The target was a bacterial helix-turn-helix domain-containing protein.

Target sequence: MSQMQHDEDNHTEGLLTPGEVASLFRVDPKTVTRWARAGKLSSIRTLGGHRRYRESEIRAALSEPPTPAPPGD

Starting minibinder: SNLSPKEQRDAFIMRIRAYLFRIVAGDPELRKSSAKDLKKIIRESKSLANLKIMRRSIRAYLKKNPEVKELKELLEAAEEAIARVAQ

In silico complex, binder last:
């Protein structure tokens, strides 16, 4: 399963959990969180502080490879 | 299992890009294992169309990450595989 079945949903954008993103990349969910902390993936936080990922931004990251985080961290 | 040809191609592209993302974003162990796995997919492929898709994706990643030696090696493998299958 490389992506959500949004072609049938007329490409309705959704929010993915770290586990769902991890399944896309075939990595551990902690790796996904580490990538988000390093700025390699864009994430948002719920009111409870949990990370979520916009599907469109994951697709964009796969299409345009990440660059290193800006200097000054 | 009942994916249309377009859905199968899109799934293949996303799988290849996932490997490439792991290579550029992953730690050294993940980078090494991901490059090994993708190289195997390239070398076992008998589809010129799939090989050209992989080459295009590798080129896009290499353009943004020219210092990553594994991408250069994968591009070389893709070119070798294309030459073999085309002959």
């Amino acid at each position: 399963m490389s992506q959500m079945q949004h072609d049938e949903d007329n490409h309705t954008e959704g929010l993915l959990t770290p586990g769902e993103v991890a399944s896309l990349f075939r990595v551990d969910p902690k790796t996904v969180t580490r990538w988000a902390r390093a700025g390699k993936l864009s994430s948002i936080r719920t009111l409870g502080g949990h990370r979520r990922y916009r599907e469109s931004e994951i697709r964009a990251a796969l299409s345009e490879p990440p660059t290193p985080a800006p200097p000054g961290d | 299992s009942n994916l249309s040809p377009k859905e199968q191609r899109d799934a293949f592209i996303m799988r290849i890009r996932a490997y490439l993302f792991r290579i550029v974003a992953g730690d050294p162990e993940l980078r090494k294992s991901s490059a090994k796995d993708l190289k195997k997919i390239i070398r076992e492929s008998k589809s010129l169309a799939n090989l050209k898709i992989m080459r295009r994706s590798i080129r896009a990643y290499l353009k943004k990450n020219p210092e990553v030696k594994e991408l250069k090696e994968l591009l070389e493998a893709a070119e070798e595989a294309i030459a073999r299958v085309a002959q």

All structures and effects on binding below were computed, so they are plausible estimates rather than measurements.

## Trial 1: R15E, A60G, K64A

Together, the binder replacements R15E, A60G and K64A were predicted to be highly deleterious relative to the starting design, which remained the incumbent. R15, in helix 1, had sat near the like-charged target R26. In helix 3, K64 had packed against target P65, which A60 only grazed. The variant could not be placed reliably on the target, and no single replacement could be blamed.

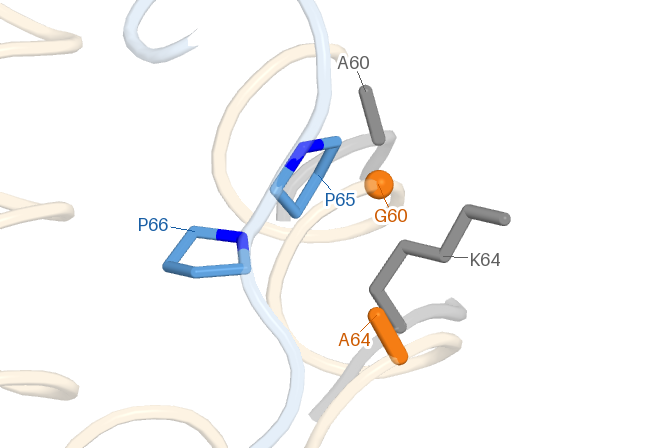
K64A and A60G near target P65 and P66, with old side chains gray, new ones orange and target residues blue. Throughout, dashed lines are the polar contacts of just the one model drawn; only those that persist from model to model count as bonds in the text.

## Trial 2: R15Q, R22Q

The pair R15Q and R22Q was computed to be very unfavorable. Binder R22, in helix 1, had hydrogen-bonded to the backbone of target F25 and lain against target V27. Glutamine is shorter and uncharged and may have been a poor substitute there, although the uncertain complex left the two effects unresolved.

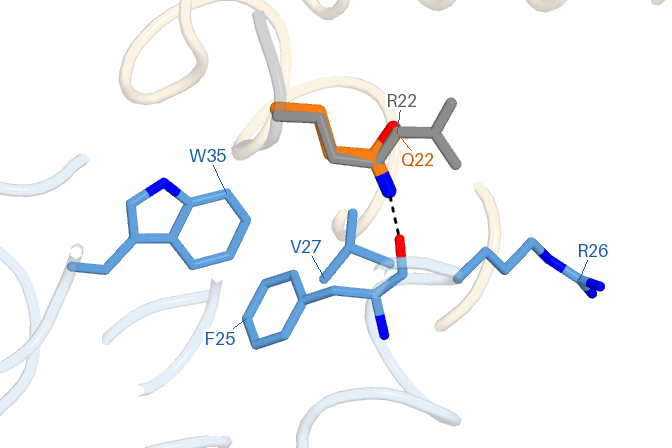
R22Q beside target F25, R26, V27 and W35.

## Trial 3: A11N, F21I, K64L

Combining A11N, F21I and K64L was predicted to be very harmful, and no dependable binding mode emerged. Binder A11 had made no stable contact, whereas F21 had reached from helix 1 into a largely hydrophobic pocket of target F25, W35, K40, L41, A61, L62 and P66. The smaller, branched isoleucine probably filled it poorly, though its effect was not isolated.

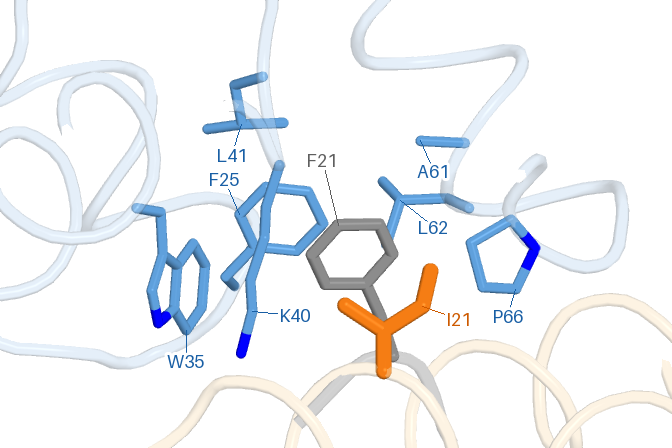
F21I among target F25, W35, K40, L41, A61, L62 and P66.

## Trial 4: Y61F, K64L

Y61F with K64L was computed to be unfavorable. Binder Y61, in helix 3, had hydrogen-bonded to the backbone of target L62 and rested on target P65. Lacking the hydroxyl, F61 kept no persistent contact, while L64 left P65 and only brushed target T67. Binder R17 gained a hydrogen bond to the L62 backbone, apparently too little to compensate.

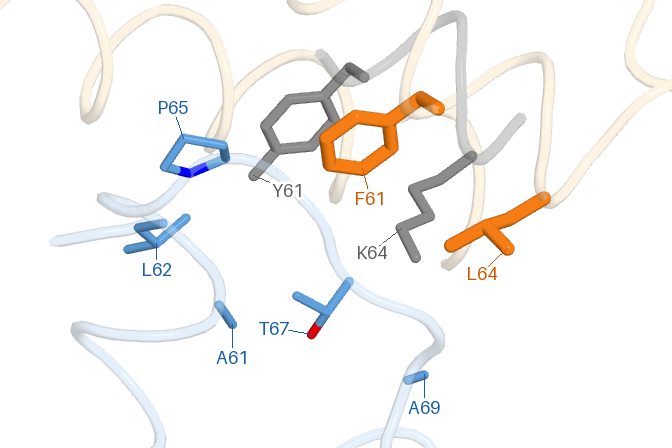
Y61F and K64L near target L62, P65 and T67.

## Trial 5: F21L, G26Q, A60G

The set F21L, G26Q and A60G was predicted to be strongly deleterious. Binder loop residue G26 had only skimmed target W35, as A60 had target P65. Losing the aromatic ring of F21 from the pocket was a plausible cause, but there was no trustworthy complex to confirm it.

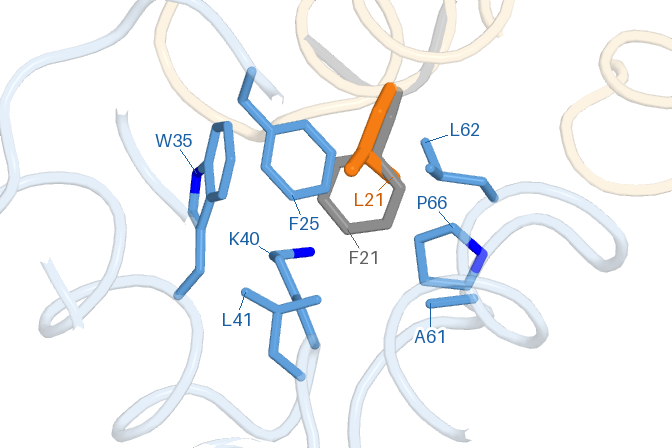
F21L overlaid on the incumbent's pose, among target F25, W35, L41 and L62.

## Trial 6: R22E

On its own, R22E was predicted to be very harmful, leaving the binder without a well-defined position. A glutamate side chain cannot donate a hydrogen bond as arginine presumably had to the backbone of target F25. It is also shorter, which may have cost the packing against target V27.

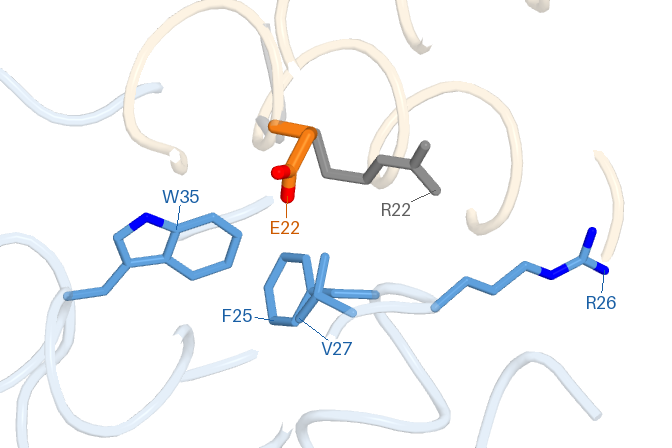
R22E overlaid on the incumbent's pose, beside target F25, R26, V27 and W35.

## Trial 7: R15K, G26A

R15K plus G26A was computed to be unfavorable. Binder K15 kept the positive charge and packed against target R26. A26 lost the glycine's faint contact with target W35, and neighboring binder A25 lost its backbone hydrogen bond to that tryptophan. Glycine may have allowed a loop shape supporting this bond, though K15 could also have contributed.

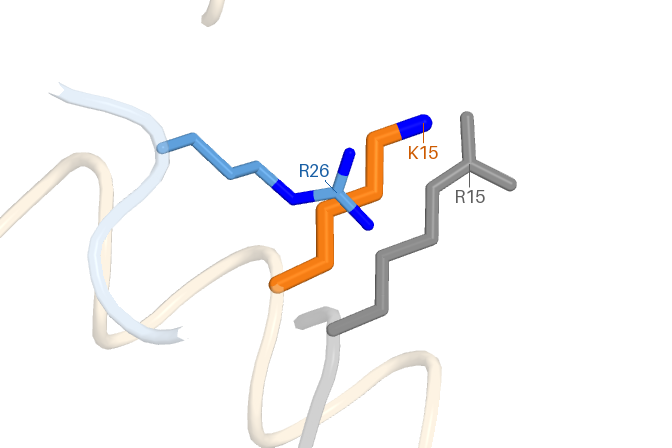
R15K next to target R26.

## Trial 8: R15D

The single replacement R15D was predicted to be highly deleterious. Yet it turned a like-charge pairing with target R26 into a salt bridge, and binder N65 gained packing against target P68. These contacts did not explain the result, which showed that matching charges need not improve a prediction.

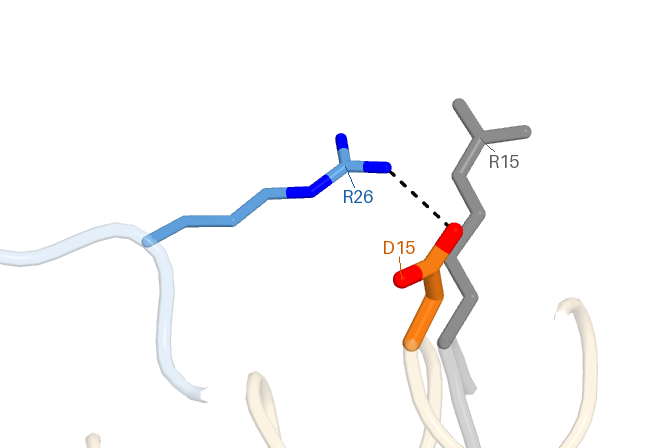
R15D next to target R26.

## Trial 9: R17M, A18S, F21L

Making R17M, A18S and F21L in helix 1 was computed to be very unfavorable, with no reliable placement of the binder. R17 had packed against target L62 and hydrogen-bonded to target S63, while A18 had rested on target F25. Methionine lacks arginine's donors, serine adds polarity, and leucine removes the pocket's ring, so any of them might have contributed.

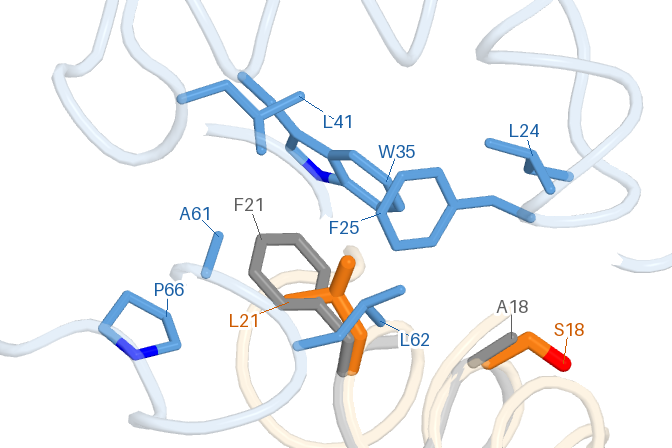
F21L and A18S overlaid on the incumbent's pose, near target L24, F25, W35 and L62.

## Trial 10: F21T, D27W

F21T paired with D27W was predicted to be very harmful. Binder D27, in a loop, had made only glancing contact with target R34. The small, polar threonine seemed ill suited to the hydrophobic pocket, but the complex was too uncertain to rule out trouble from the bulky tryptophan.

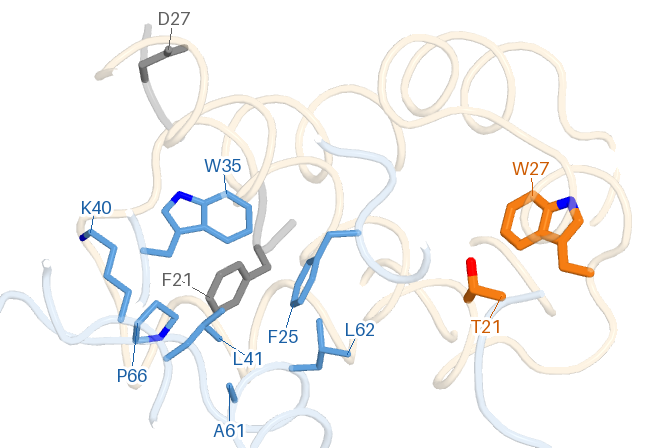
F21T and D27W overlaid on the incumbent's pose, with target F25, W35, L41 and L62.

## Trial 11: A18E, N65V

A18E with N65V was predicted to be neutral, and neither was kept. Binder position 18 exchanged packing against target F25 for target L62. In a binder loop, V65 settled against target P68, where asparagine had only grazed target P65 and P66. The exchanges may have balanced out, or each may have mattered little.

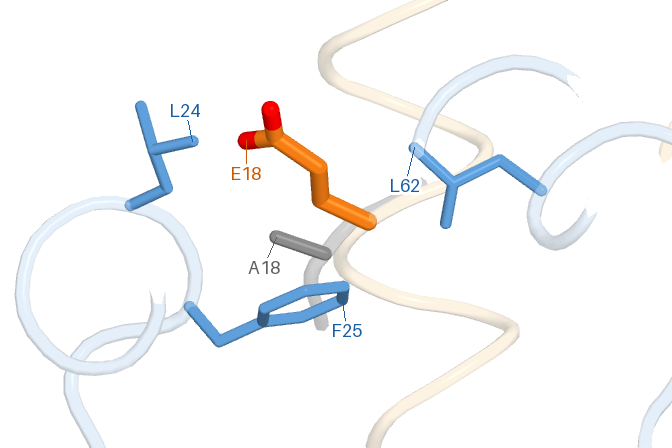
A18E near target L24, F25 and L62.

## Trial 12: A60I

A60I alone was predicted to be beneficial, and the variant became the incumbent. Alanine had scarcely reached target P65 from helix 3, whereas isoleucine packed against it. The larger nonpolar side chain probably covered the proline ring better, outweighing the lost contact between binder L30, in helix 2, and target W35.

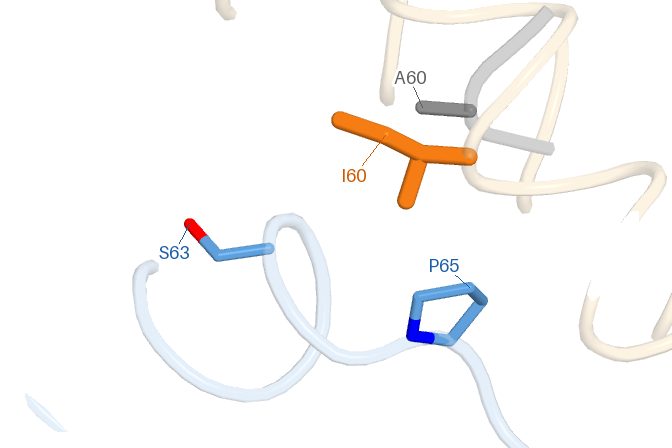
A60I beside target S63 and P65.

## Trial 13: L51A

Added to the incumbent carrying I60, L51A was predicted to be harmless but brought no gain and was not retained. Neither side chain at this helix 3 position engaged the target consistently. Binder L30 regained its contact with target W35, with no evident benefit.

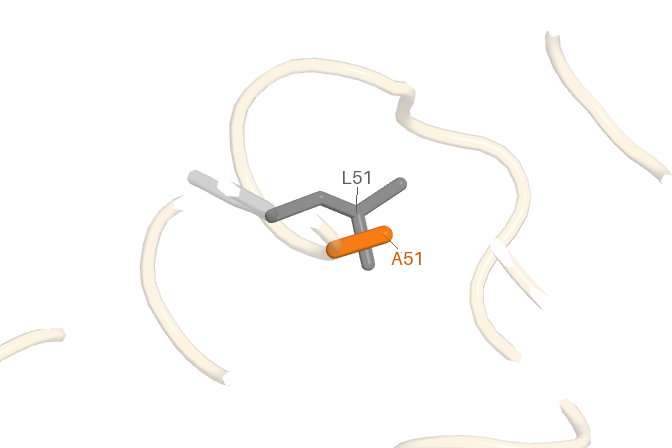
L51A, with no target residue near enough to be drawn.

## Trial 14: Y61L

Y61L was computed to be strongly unfavorable. Leucine still packed against target P65 but could not hydrogen-bond to the backbone of target L62, and binder F21 lost contact with target K40. Binder R22 gained a hydrogen bond to the backbone of target R26, and L30 again met target W35. Together with trial 4, this suggested that tyrosine's hydroxyl mattered in this pose.

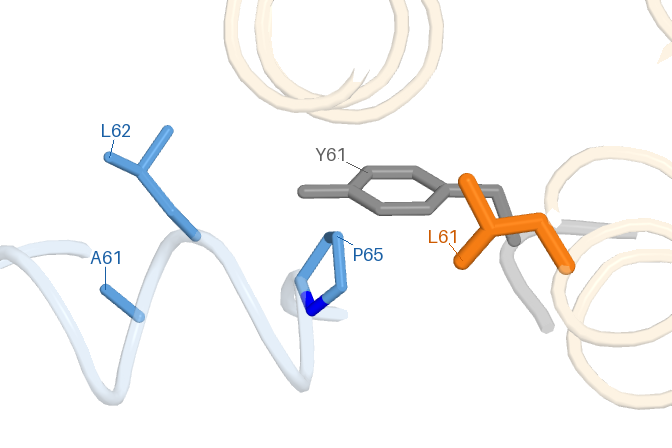
Y61L beside target A61, L62 and P65.

## Trial 15: R22M, Y61L

Joining R22M to Y61L was predicted to be highly deleterious, and no convincing complex resulted. Both replacements kept nonpolar bulk but removed the groups that had hydrogen-bonded to the target backbone at F25 and L62. Since Y61L had already fared badly alone, the methionine's share remained unknown.

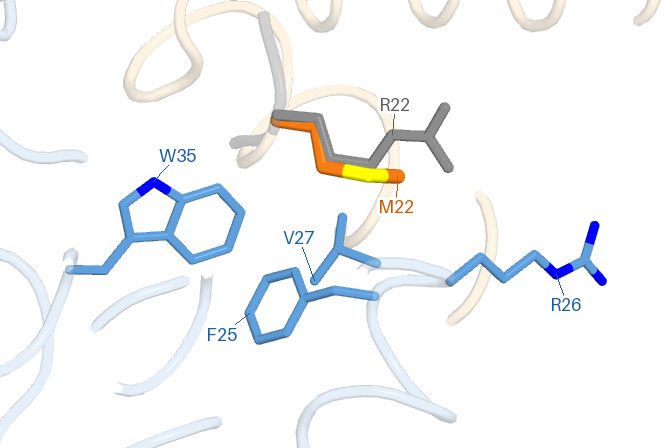
R22M overlaid on the incumbent's pose, beside target F25, R26, V27 and W35.

## Trial 16: F21N, R22V, Y61F

F21N, R22V and Y61F were together predicted to be very harmful. They stripped the binder of the ring in the pocket, the arginine bonded to target F25 and the hydroxyl bonded to target L62. The binder's position became uncertain, plausibly because several anchors went at once.

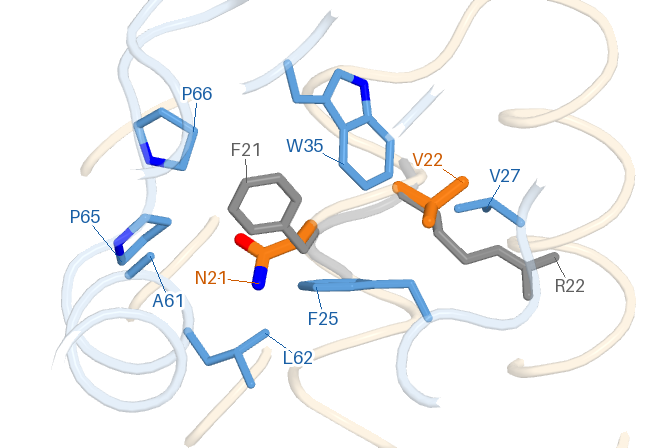
F21N and R22V overlaid on the incumbent's pose, near target F25, V27, W35 and L62.

## Trial 17: A11K, K64A

A11K with K64A was predicted to be helpful, and both joined I60 in the incumbent. Binder position 11, in helix 1, had no lasting target contact before or after, and A64 packed against target P65 as lysine had. A short side chain evidently sufficed there, but the contacts did not account for the gain.

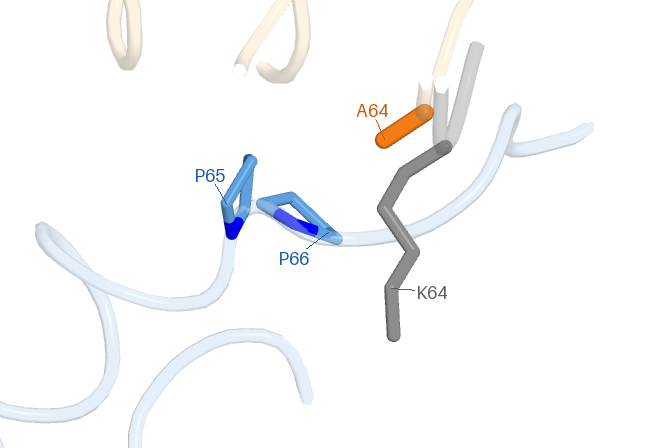
K64A beside target P65 and P66.

## Trial 18: R17N, I60G, K63A

The combination R17N, I60G and K63A was computed to be favorable and became the incumbent. The binder shifted on the target. N17 still packed against target L62 and hydrogen-bonded to its backbone, replacing arginine's bond to target S63. In helix 3, G60 only brushed target P65, P66 and T67, while A63 packed against T67 where lysine had made no stable contact.

Elsewhere, binder I13, R22 and Y61 gained packing against target S63, W35 and P66, respectively. Binder M14 lost target R59, and F21 lost target A61 and L62. The smaller side chains may have allowed a new seating that no longer needed isoleucine's bulk, but none could be credited individually.

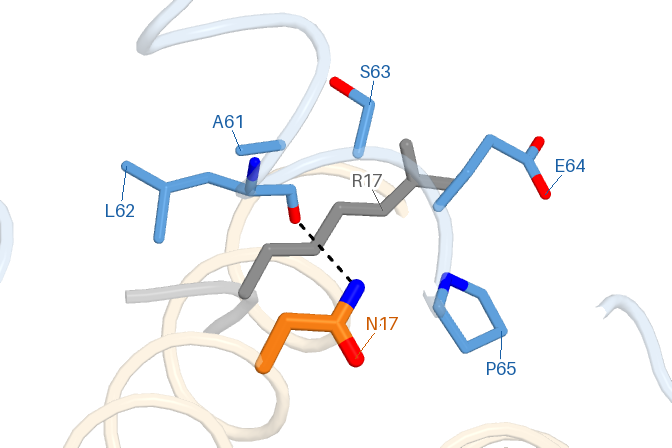
R17N near target A61, L62, S63, E64 and P65.

## The final design

The design from trial 18 was the best overall and was predicted to be far better than the start. It carried A11K, R17N, A60G, K63A and K64A.

Final sequence: SNLSPKEQRDKFIMRINAYLFRIVAGDPELRKSSAKDLKKIIRESKSLANLKIMRRSIRGYLAANPEVKELKELLEAAEEAIARVAQ

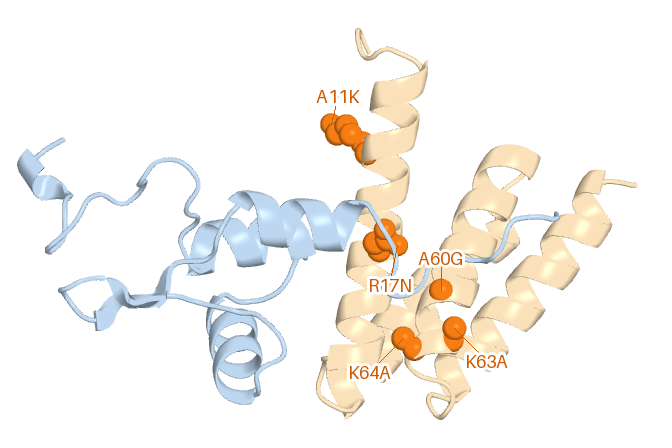
The whole final complex, with the target pale blue, the binder pale orange and side chains that differ from the start as orange spheres.

In binder helix 1, the predictions favored an aromatic F21 against target F25, W35, K40 and L41, and a long hydrogen-bond donor, R22, reaching the target backbone at F25 and R26. Binder M14, A18 and A25 supplied the surrounding nonpolar packing, with hydrogen bonds from the A25 backbone to target W35 and from N17 to the backbone of target L62.

In helix 3, they favored tyrosine at 61 against the target's proline-rich stretch. Isoleucine at 60 suited the earlier pose, while small residues at 60, 63 and 64 accompanied the final one. In that pose, binder R55 and R59 also formed salt bridges with target D73, though neither position was varied.

The predictions argued most directly against R15D, R22E and Y61L, each tested alone. Every variant replacing binder R15, F21, R22 or Y61 fared worse, although F21 was only ever changed alongside other residues. They therefore favored keeping those side chains, and avoiding an acid at position 15 even when it could pair with target R26.